Fitting a minibinder to a charged face of a staphylococcal regulator

How does a small protein grip a surface that offers little grease? This site on an XRE family transcriptional regulator from Staphylococcus is made largely of charged and polar side chains, on helices and the loops between them. Such groups are comfortable in water, so a binder that covers them must offer suitable partners in return.

The target sequence is: MNGINDVKKTLQLLLESDITSYQIEKETRVSRAKIGRLRNGKNKIEDLTLDTAEKLYNYQKELEKDESKD

The starting binder, 84 residues long, is: SEEALDAQEAALKDPADKESFREDRAARKEFSAMSNRELRTARAGFSREIAALRASAKLDLEVLDMLDFKRGVVMDILEERRLQ

Predicted starting complex, target first:
């Protein structure tokens, strides 16, 4: 329950960021069209495969770690 | 080859993956026709537009993404040619 809410919040932060979908694709291998559909509301975070959700989650967590180290 | 690219695209099952692959193909076709000098000029132009957009009070993420994508394709082609 808390883990799923953490995943949703983490993904929402990534989607609301100004990081381009091209850059997200380059770092995660998740297609930038998938990112675009999430950002414009055509697709929901809840409907992602676990594999896709994990890739995006890990990337946002790495960004958060880099920010705290600065 | 176009035939190999058609096969790769057909093997992708997710419509979003197909869409991104088609965009990559189109951009590569456009920029692969350019010389290295033309590519470096295009890269510099995209970089200037990106910098201007990020400095503006109005950040249009869709435009930024398109510029970043095209610049990335140009950079990839230049790197591939350098390694030949």
């Amino acid at each position: 329950m808390n883990g799923i809410n953490d995943v949703k919040k983490t993904l929402q932060l990534l989607l609301e960021s100004d990081i381009t979908s091209y850059q997200i694709e380059k770092e995660t291998r998740v297609s930038r069209a998938k990112i675009g559909r999430l950002r414009n509301g055509k697709n929901k975070i809840e409907d992602l495969t676990l594999d896709t959700a994990e890739k995006l989650y890990n990337y946002q967590k790495e960004l958060e770690k880099d920010e705290s180290k600065d | 080859s176009e035939e190999a690219l058609d096969a790769q695209e057909a093997a992708l099952k997710d419509p979003a993956d197909k869409e991104s692959f088609r965009e990559d193909r189109a951009a590569r076709k456009e920029f692969s026709a350019m010389s290295n000098r033309e590519l470096r000029t295009a890269r510099a132009g995209f970089s200037r537009e990106i910098a201007a957009l990020r400095a503006s009070a109005k950040l249009d993420l869709e435009v930024l993404d398109m510029l970043d994508f095209k610049r990335g394709v140009v950079m990839d082609i230049l790197e591939e040619r350098r390694l030949q």

The binder meets the site mainly through two helices. Its second faces the target's Ser31 to Arg37, and its fourth lies along the target's Asp18 to Tyr22. Every structure here is computed, and every verdict on binding is inferred from those structures without measurement. Each round edits the best design so far and is compared with it.

What happens if we change alanine 16 to leucine, glutamate 19 to methionine and phenylalanine 69 to glutamine? Predicted affinity is lower. On the second helix, Leu16 extends its packing to the target's Arg37, but Met19 cannot keep glutamate's salt bridge to that arginine. On the fourth, Gln69 still lies against the target's Tyr22 and Arg32. The lost charge pair is a plausible cost, though the edits cannot be judged separately.

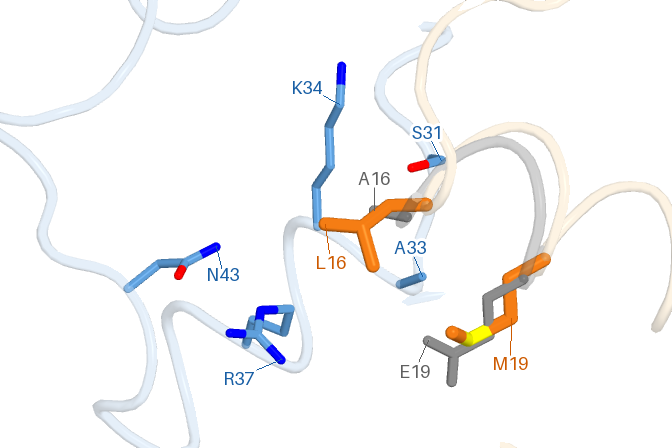
Alanine 16 to leucine and glutamate 19 to methionine near the target's Ala33, Lys34 and Arg37, with old side chains gray, new ones orange and target residues blue. Only one of the repeated predictions is pictured each time, with dashes for its possible hydrogen bonds; the discussion ignores those that don't recur across predictions.

And alanine 16 to glutamine, on its own? This is a much poorer predicted binder. Alanine packs against the target's Ala33 and Lys34, whereas glutamine leaves Ala33 for Lys34 and Asn43. The binder's Glu19 loses touch with Ala33 too, suggesting that a small side chain lets this helix sit close.

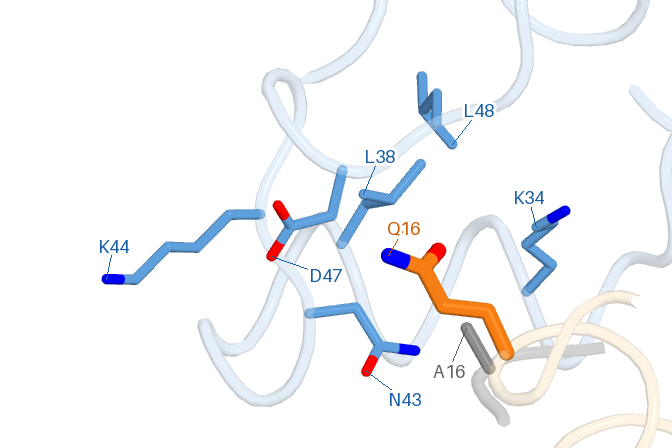
Alanine 16 to glutamine near the target's Lys34 and Asn43, with the old binder laid onto the new pose.

What does aspartate 17 to glutamate do next door? It is predicted to weaken binding. Aspartate hydrogen bonds to the target's Ser31 and forms a salt bridge with Lys34, while glutamate only grazes Ser31. The charge is unchanged, so the extra carbon probably carries it out of position.

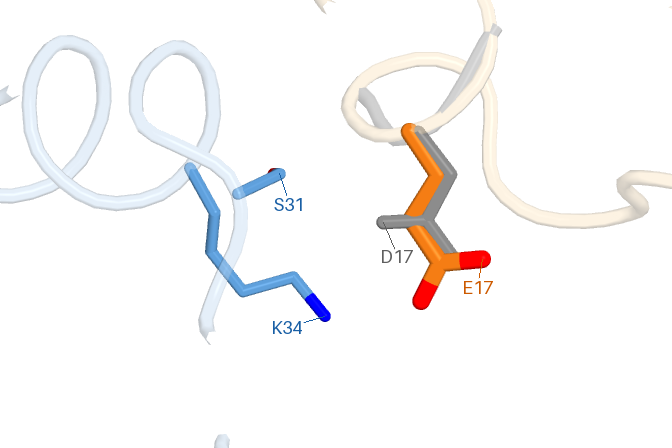
Aspartate 17 to glutamate beside the target's Ser31 and Lys34.

On the fourth helix, how does aspartate 68 to valine fare? The predicted effect is negative. Aspartate hydrogen bonds to the target's Thr20 and packs against both Thr20 and Tyr22. Valine keeps only the tyrosine contact, and has nothing with which to accept a bond from the threonine's hydroxyl.

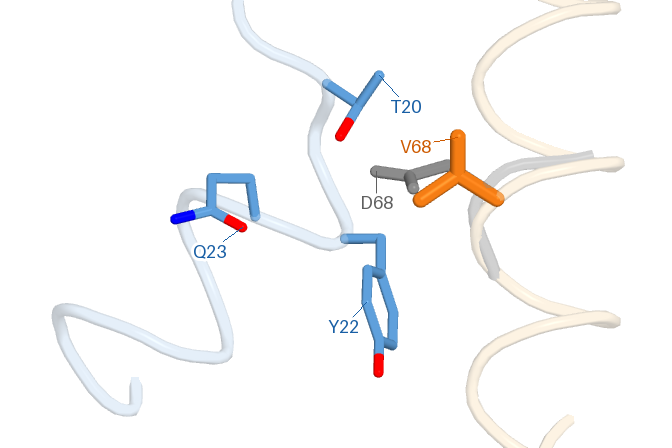
Aspartate 68 to valine near the target's Thr20, Tyr22 and Gln23.

What about glutamate 19 to tyrosine? Predicted affinity is far lower, and the binder is no longer placed with confidence. Glutamate rests on the target's Ala33 and pairs with Arg37. A bulky neutral ring cannot make that salt bridge, nor could methionine earlier, so negative charge seems valuable here.

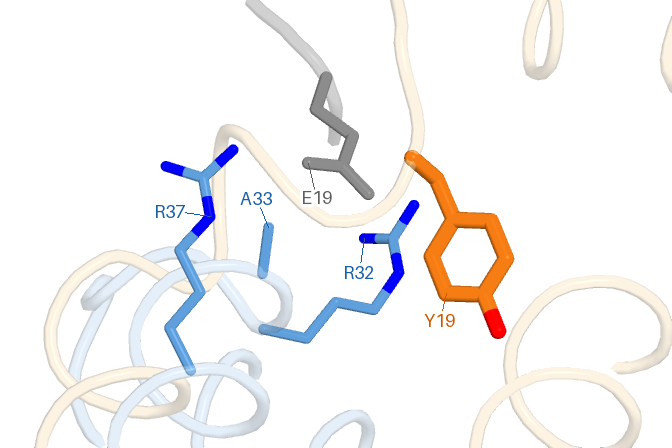
Glutamate 19 to tyrosine near the target's Ala33 and Arg37, with the variant laid onto the earlier pose.

Suppose we combine serine 20 to glutamate, glutamate 23 to tyrosine and phenylalanine 69 to aspartate? The result is a poorer predicted binder. Serine's backbone-involving hydrogen bonds with the target's Arg32 and Ala33 give way to simple packing on Ser31. Tyr23 packs on Arg32 and Ala33 but surrenders the salt bridge to Arg32, which Asp69 takes up while leaving Tyr22. The binder's Asp14 and Ala16 also lose their contacts, so new bonds elsewhere apparently fail to repay a loosened second helix.

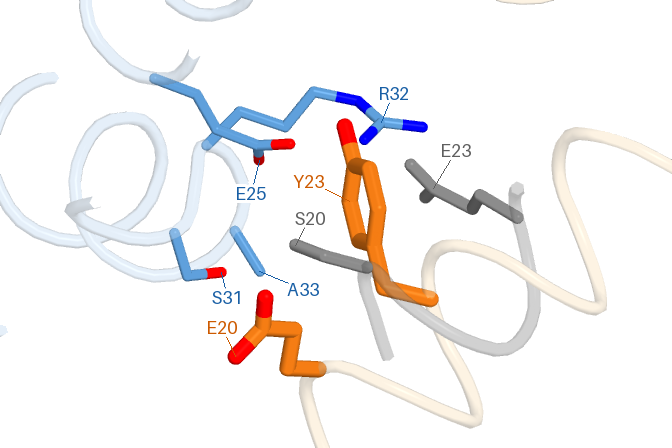
Serine 20 to glutamate and glutamate 23 to tyrosine near the target's Ser31, Arg32 and Ala33.

What follows from serine 20 to lysine alone? It is predicted to weaken binding greatly. Lysine forms a salt bridge with the target's Glu25, but the binder adopts a different pose and serine's hydrogen bonds are gone. An attractive charge pair can come at the expense of the overall fit.

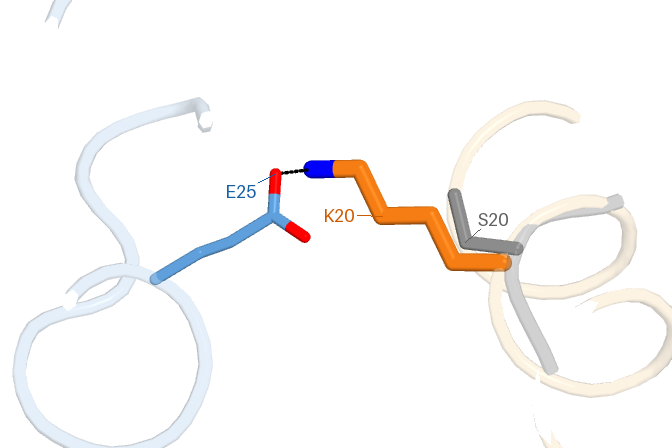
Serine 20 to lysine with the target's Glu25, the old binder laid onto the new pose.

One helical turn along, what of aspartate 24 to serine? Predicted affinity is lower. Aspartate has mixed company, pairing with the target's Arg32 while sitting near the like charge of Glu25. Serine removes the repulsion but reduces the salt bridge to a hydrogen bond. The binder's Leu61 and Asp65 also lose some contacts, although its Asp76 gains others.

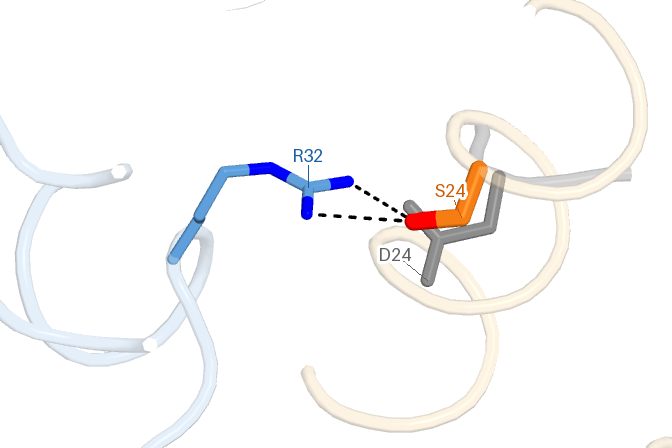
Aspartate 24 to serine beside the target's Arg32.

Now take alanine 57 to lysine, methionine 66 to glycine and methionine 75 to lysine: what is the verdict? The predicted effect is positive, and all three carry forward in the best design so far. Position 57 is in a loop and the others are in the fourth helix, and none steadily touches the target beforehand. Afterward, Lys75 lies near the target's like-charged Lys26, and the binder's Asp65 loses a hydrogen bond to Ser21. These contacts do not explain the gain, and no single edit can claim it.

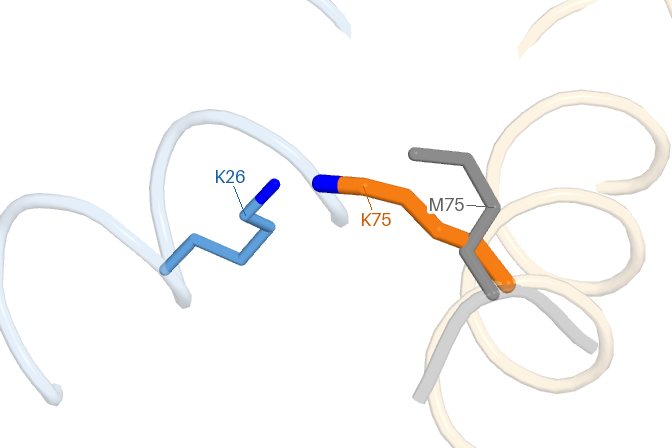
Methionine 75 to lysine near the target's Lys26.

What do we get from aspartate 17 to threonine, arginine 54 to proline and lysine 75 to leucine? We get a far poorer predicted binder. Thr17 loses the hydrogen bond to the target's Ser31, as glutamate did. Pro54 gives up a faint contact with the target's Asp18 and, lacking a backbone NH, may disturb the third helix. Leu75 removes the like charge near Lys26, but any benefit is hidden within the group.

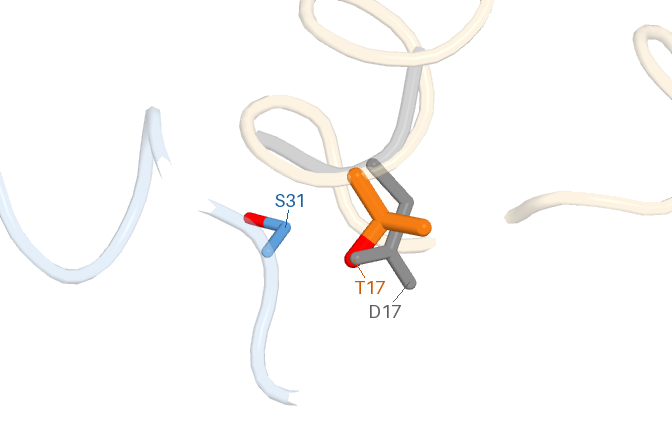
Aspartate 17 to threonine beside the target's Ser31.

How much does lysine 18 to arginine matter? Predicted affinity is essentially unchanged, and the lysine stays. Although this position is on the second helix, neither side chain makes steady contact with the target. The binder's Leu59 slips off the target's Asp18 with no evident cost.

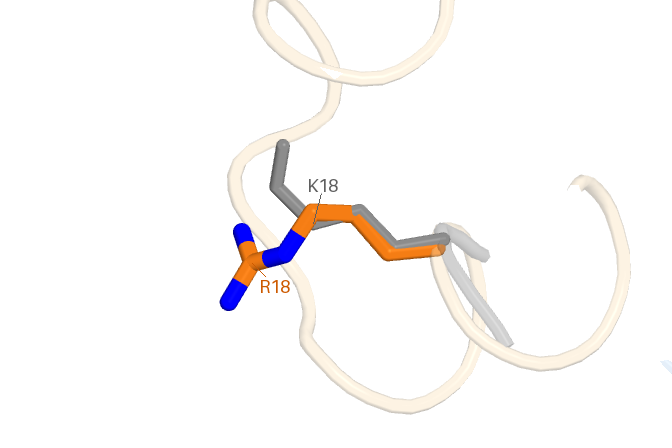
Lysine 18 to arginine, with no target residue close enough to draw.

Consider aspartate 14 to glutamate, leucine 59 to phenylalanine and aspartate 68 to phenylalanine: which way do they go? The predicted effect is strongly negative. Of the loop residues, Glu14 keeps the salt bridge to the target's Lys34, while Phe59 loses leucine's contact with Asp18. Phe68 covers the target's Thr20 and Tyr22 without the hydrogen bond, and the binder's Leu61 and Asp65 lose contacts. The added bulk may unseat the fourth helix.

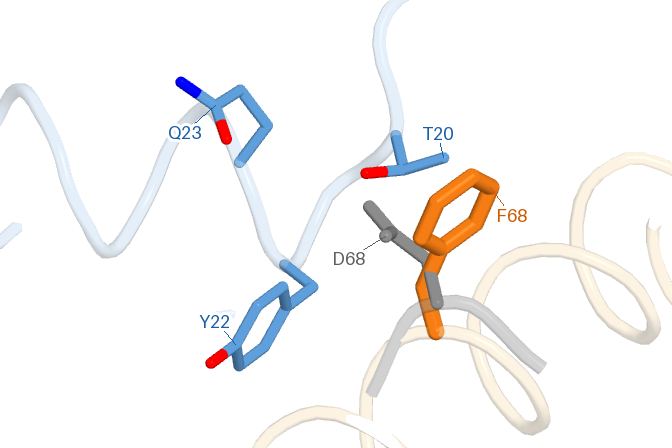
Aspartate 68 to phenylalanine near the target's Thr20 and Tyr22.

And aspartate 68 to methionine by itself? That is predicted to weaken binding. Methionine packs on the target's Thr20 but loses both the hydrogen bond and the Tyr22 contact. Branched, aromatic and flexible nonpolar side chains have all dropped that bond, which points to it as aspartate's advantage.

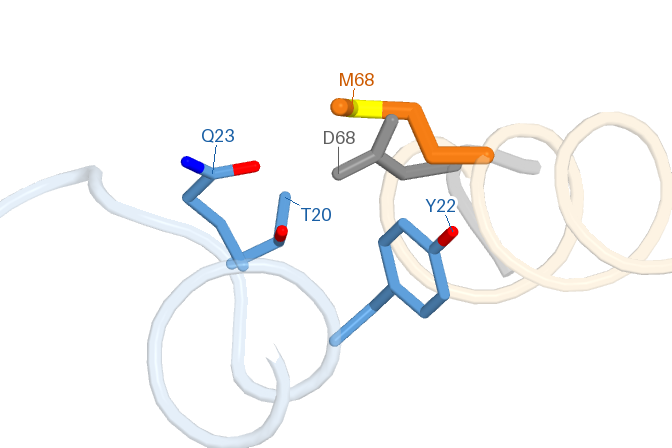
Aspartate 68 to methionine near the target's Thr20 and Tyr22.

Where do aspartate 14 to asparagine, leucine 59 to methionine and glycine 72 to arginine take us? Predicted affinity is much lower, with no reliable placement to inspect. Asparagine removes the charge that paired with the target's Lys34, and methionine replaces the leucine that touched Asp18. Arginine adds bulk on the fourth helix, where glycine just brushed the target's Tyr22. Any of these could contribute.

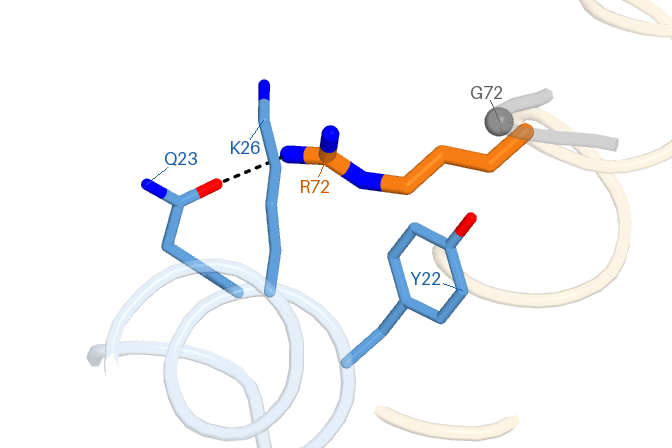
Glycine 72 to arginine near the target's Tyr22, Gln23 and Lys26.

What about alanine 16 to asparagine, glutamate 23 to arginine and phenylalanine 69 to valine? This is a far poorer predicted binder, and its position is uncertain. Previously, alanine nestled against the target's Ala33, Lys34 and Arg37, glutamate paired with Arg32, and phenylalanine packed on Tyr22 and Arg32. Reversing the charge opposite Arg32 is a natural suspect, but the other edits also disturb existing contacts.

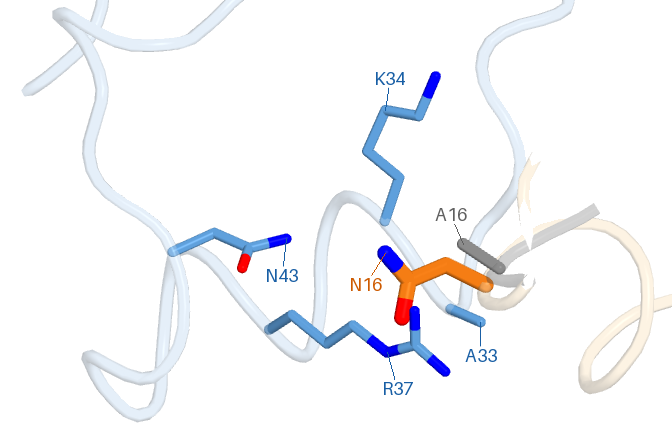
Alanine 16 to asparagine near the target's Ala33, Lys34 and Arg37, with the variant laid onto the earlier pose.

What does the fourth helix make of aspartate 65 to leucine? The edit is predicted to weaken binding severely, leaving no trustworthy pose. Aspartate packs on the target's Thr20 and Ser21 and hydrogen bonds to the backbone of Ser21 and Tyr22. Backbone NH groups at the start of a helix welcome a carboxylate, and leucine, despite its similar shape, would leave them unpartnered.

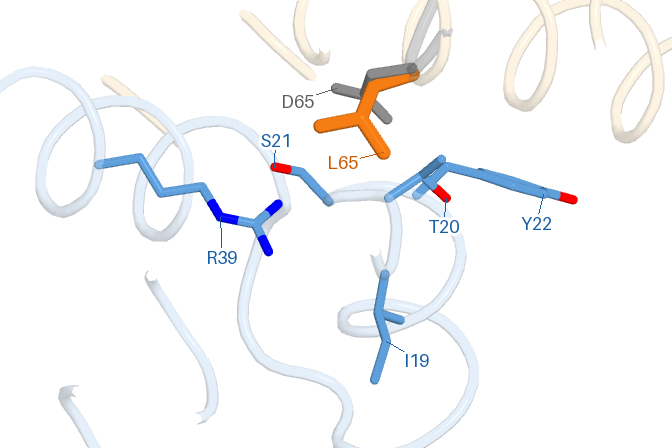
Aspartate 65 to leucine near the target's Thr20, Ser21 and Tyr22, with the variant laid onto the earlier pose.

And the opposite kind of swap, leucine 61 to serine? The predicted effect is strongly negative. Leucine packs against the target's Asp18, Thr20 and Arg39, while serine reaches none of them steadily. The binder's Leu59, Asp65 and Asp68 lose contacts as well. Polar residues have carbon surfaces too, and leucine probably anchors this helix by covering them.

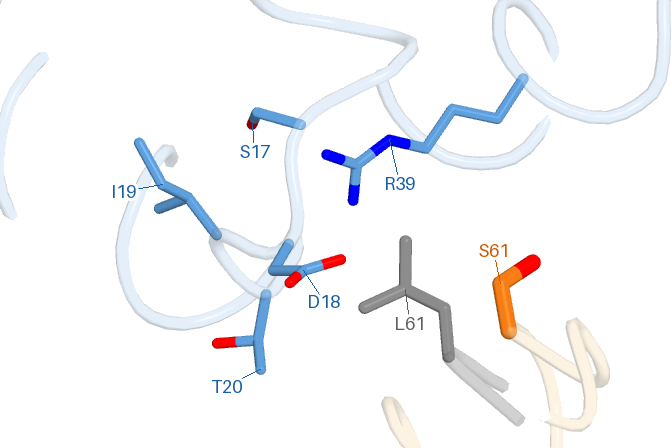
Leucine 61 to serine near the target's Asp18, Thr20 and Arg39.

What happens with aspartate 24 to lysine? Predicted affinity is higher, and this becomes the best design so far. The position trades its salt bridge with the target's Arg32 for one with Glu25. Arg32 keeps the binder's Glu23 and gains Asp65, while the binder's Ser20 now bonds to its backbone. Serine at 24 offered no charge pair, so the likely lesson is that both target charges now have partners.

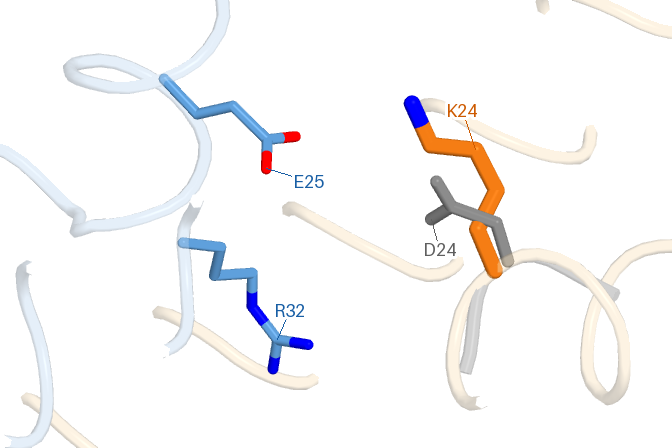
Aspartate 24 to lysine with the target's Glu25 and Arg32.

How does serine 20 to methionine fare? It makes a much poorer predicted binder. Hydrogen bonds to the backbone of the target's Arg32 and Ala33 are replaced by packing on Arg32, and the binder's Asp17 loses its bond to Ser31. Like glutamate and lysine, methionine seems too long for a spot suited to a small hydroxyl.

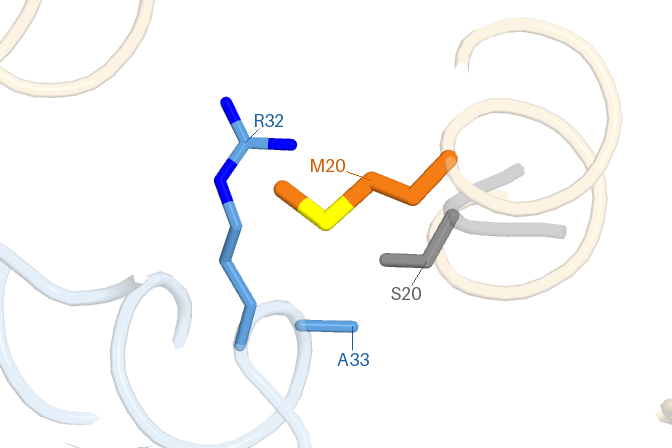
Serine 20 to methionine near the target's Arg32 and Ala33, with the old binder laid onto the new pose.

The best design overall therefore carries alanine 57 to lysine, methionine 66 to glycine, methionine 75 to lysine and aspartate 24 to lysine. It is a far better predicted binder than the start, with a confidently modelled interface.

Its sequence is: SEEALDAQEAALKDPADKESFREKRAARKEFSAMSNRELRTARAGFSREIAALRASKKLDLEVLDGLDFKRGVVKDILEERRLQ

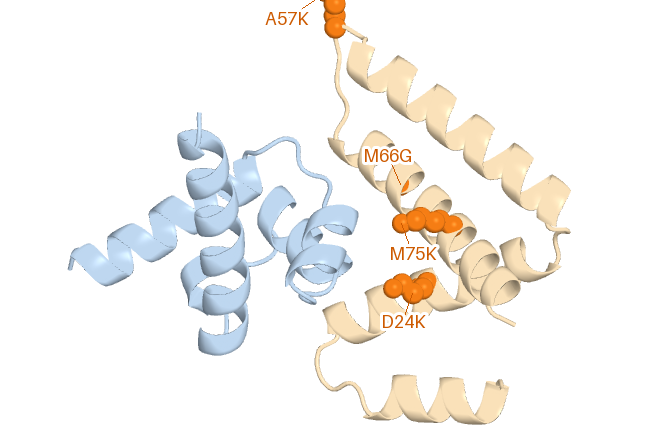
The final complex, with the target pale blue, the binder pale orange and side chains that differ from the start as orange spheres.

So what does this target want? In and just before the binder's second helix, the predictions favor acids facing the target's basic residues: Asp14 and Asp17 for Lys34, Glu19 for Arg37 and Glu23 for Arg32. They favor lysine at 24 for the target's Glu25, with small Ala16 and Ser20 allowing a close approach.

On the fourth helix, they favor Leu61 for nonpolar packing, Asp65 for the target's backbone at Ser21 and Tyr22, and Asp68 for its Thr20. The binder's Leu64 and Phe69 add packing, though neither is tested alone. The predictions argue against lengthening positions 16, 17 or 20, putting a ring at 19, shrinking Leu61, or trading the hydrogen-bonding aspartates at 65 and 68 for grease.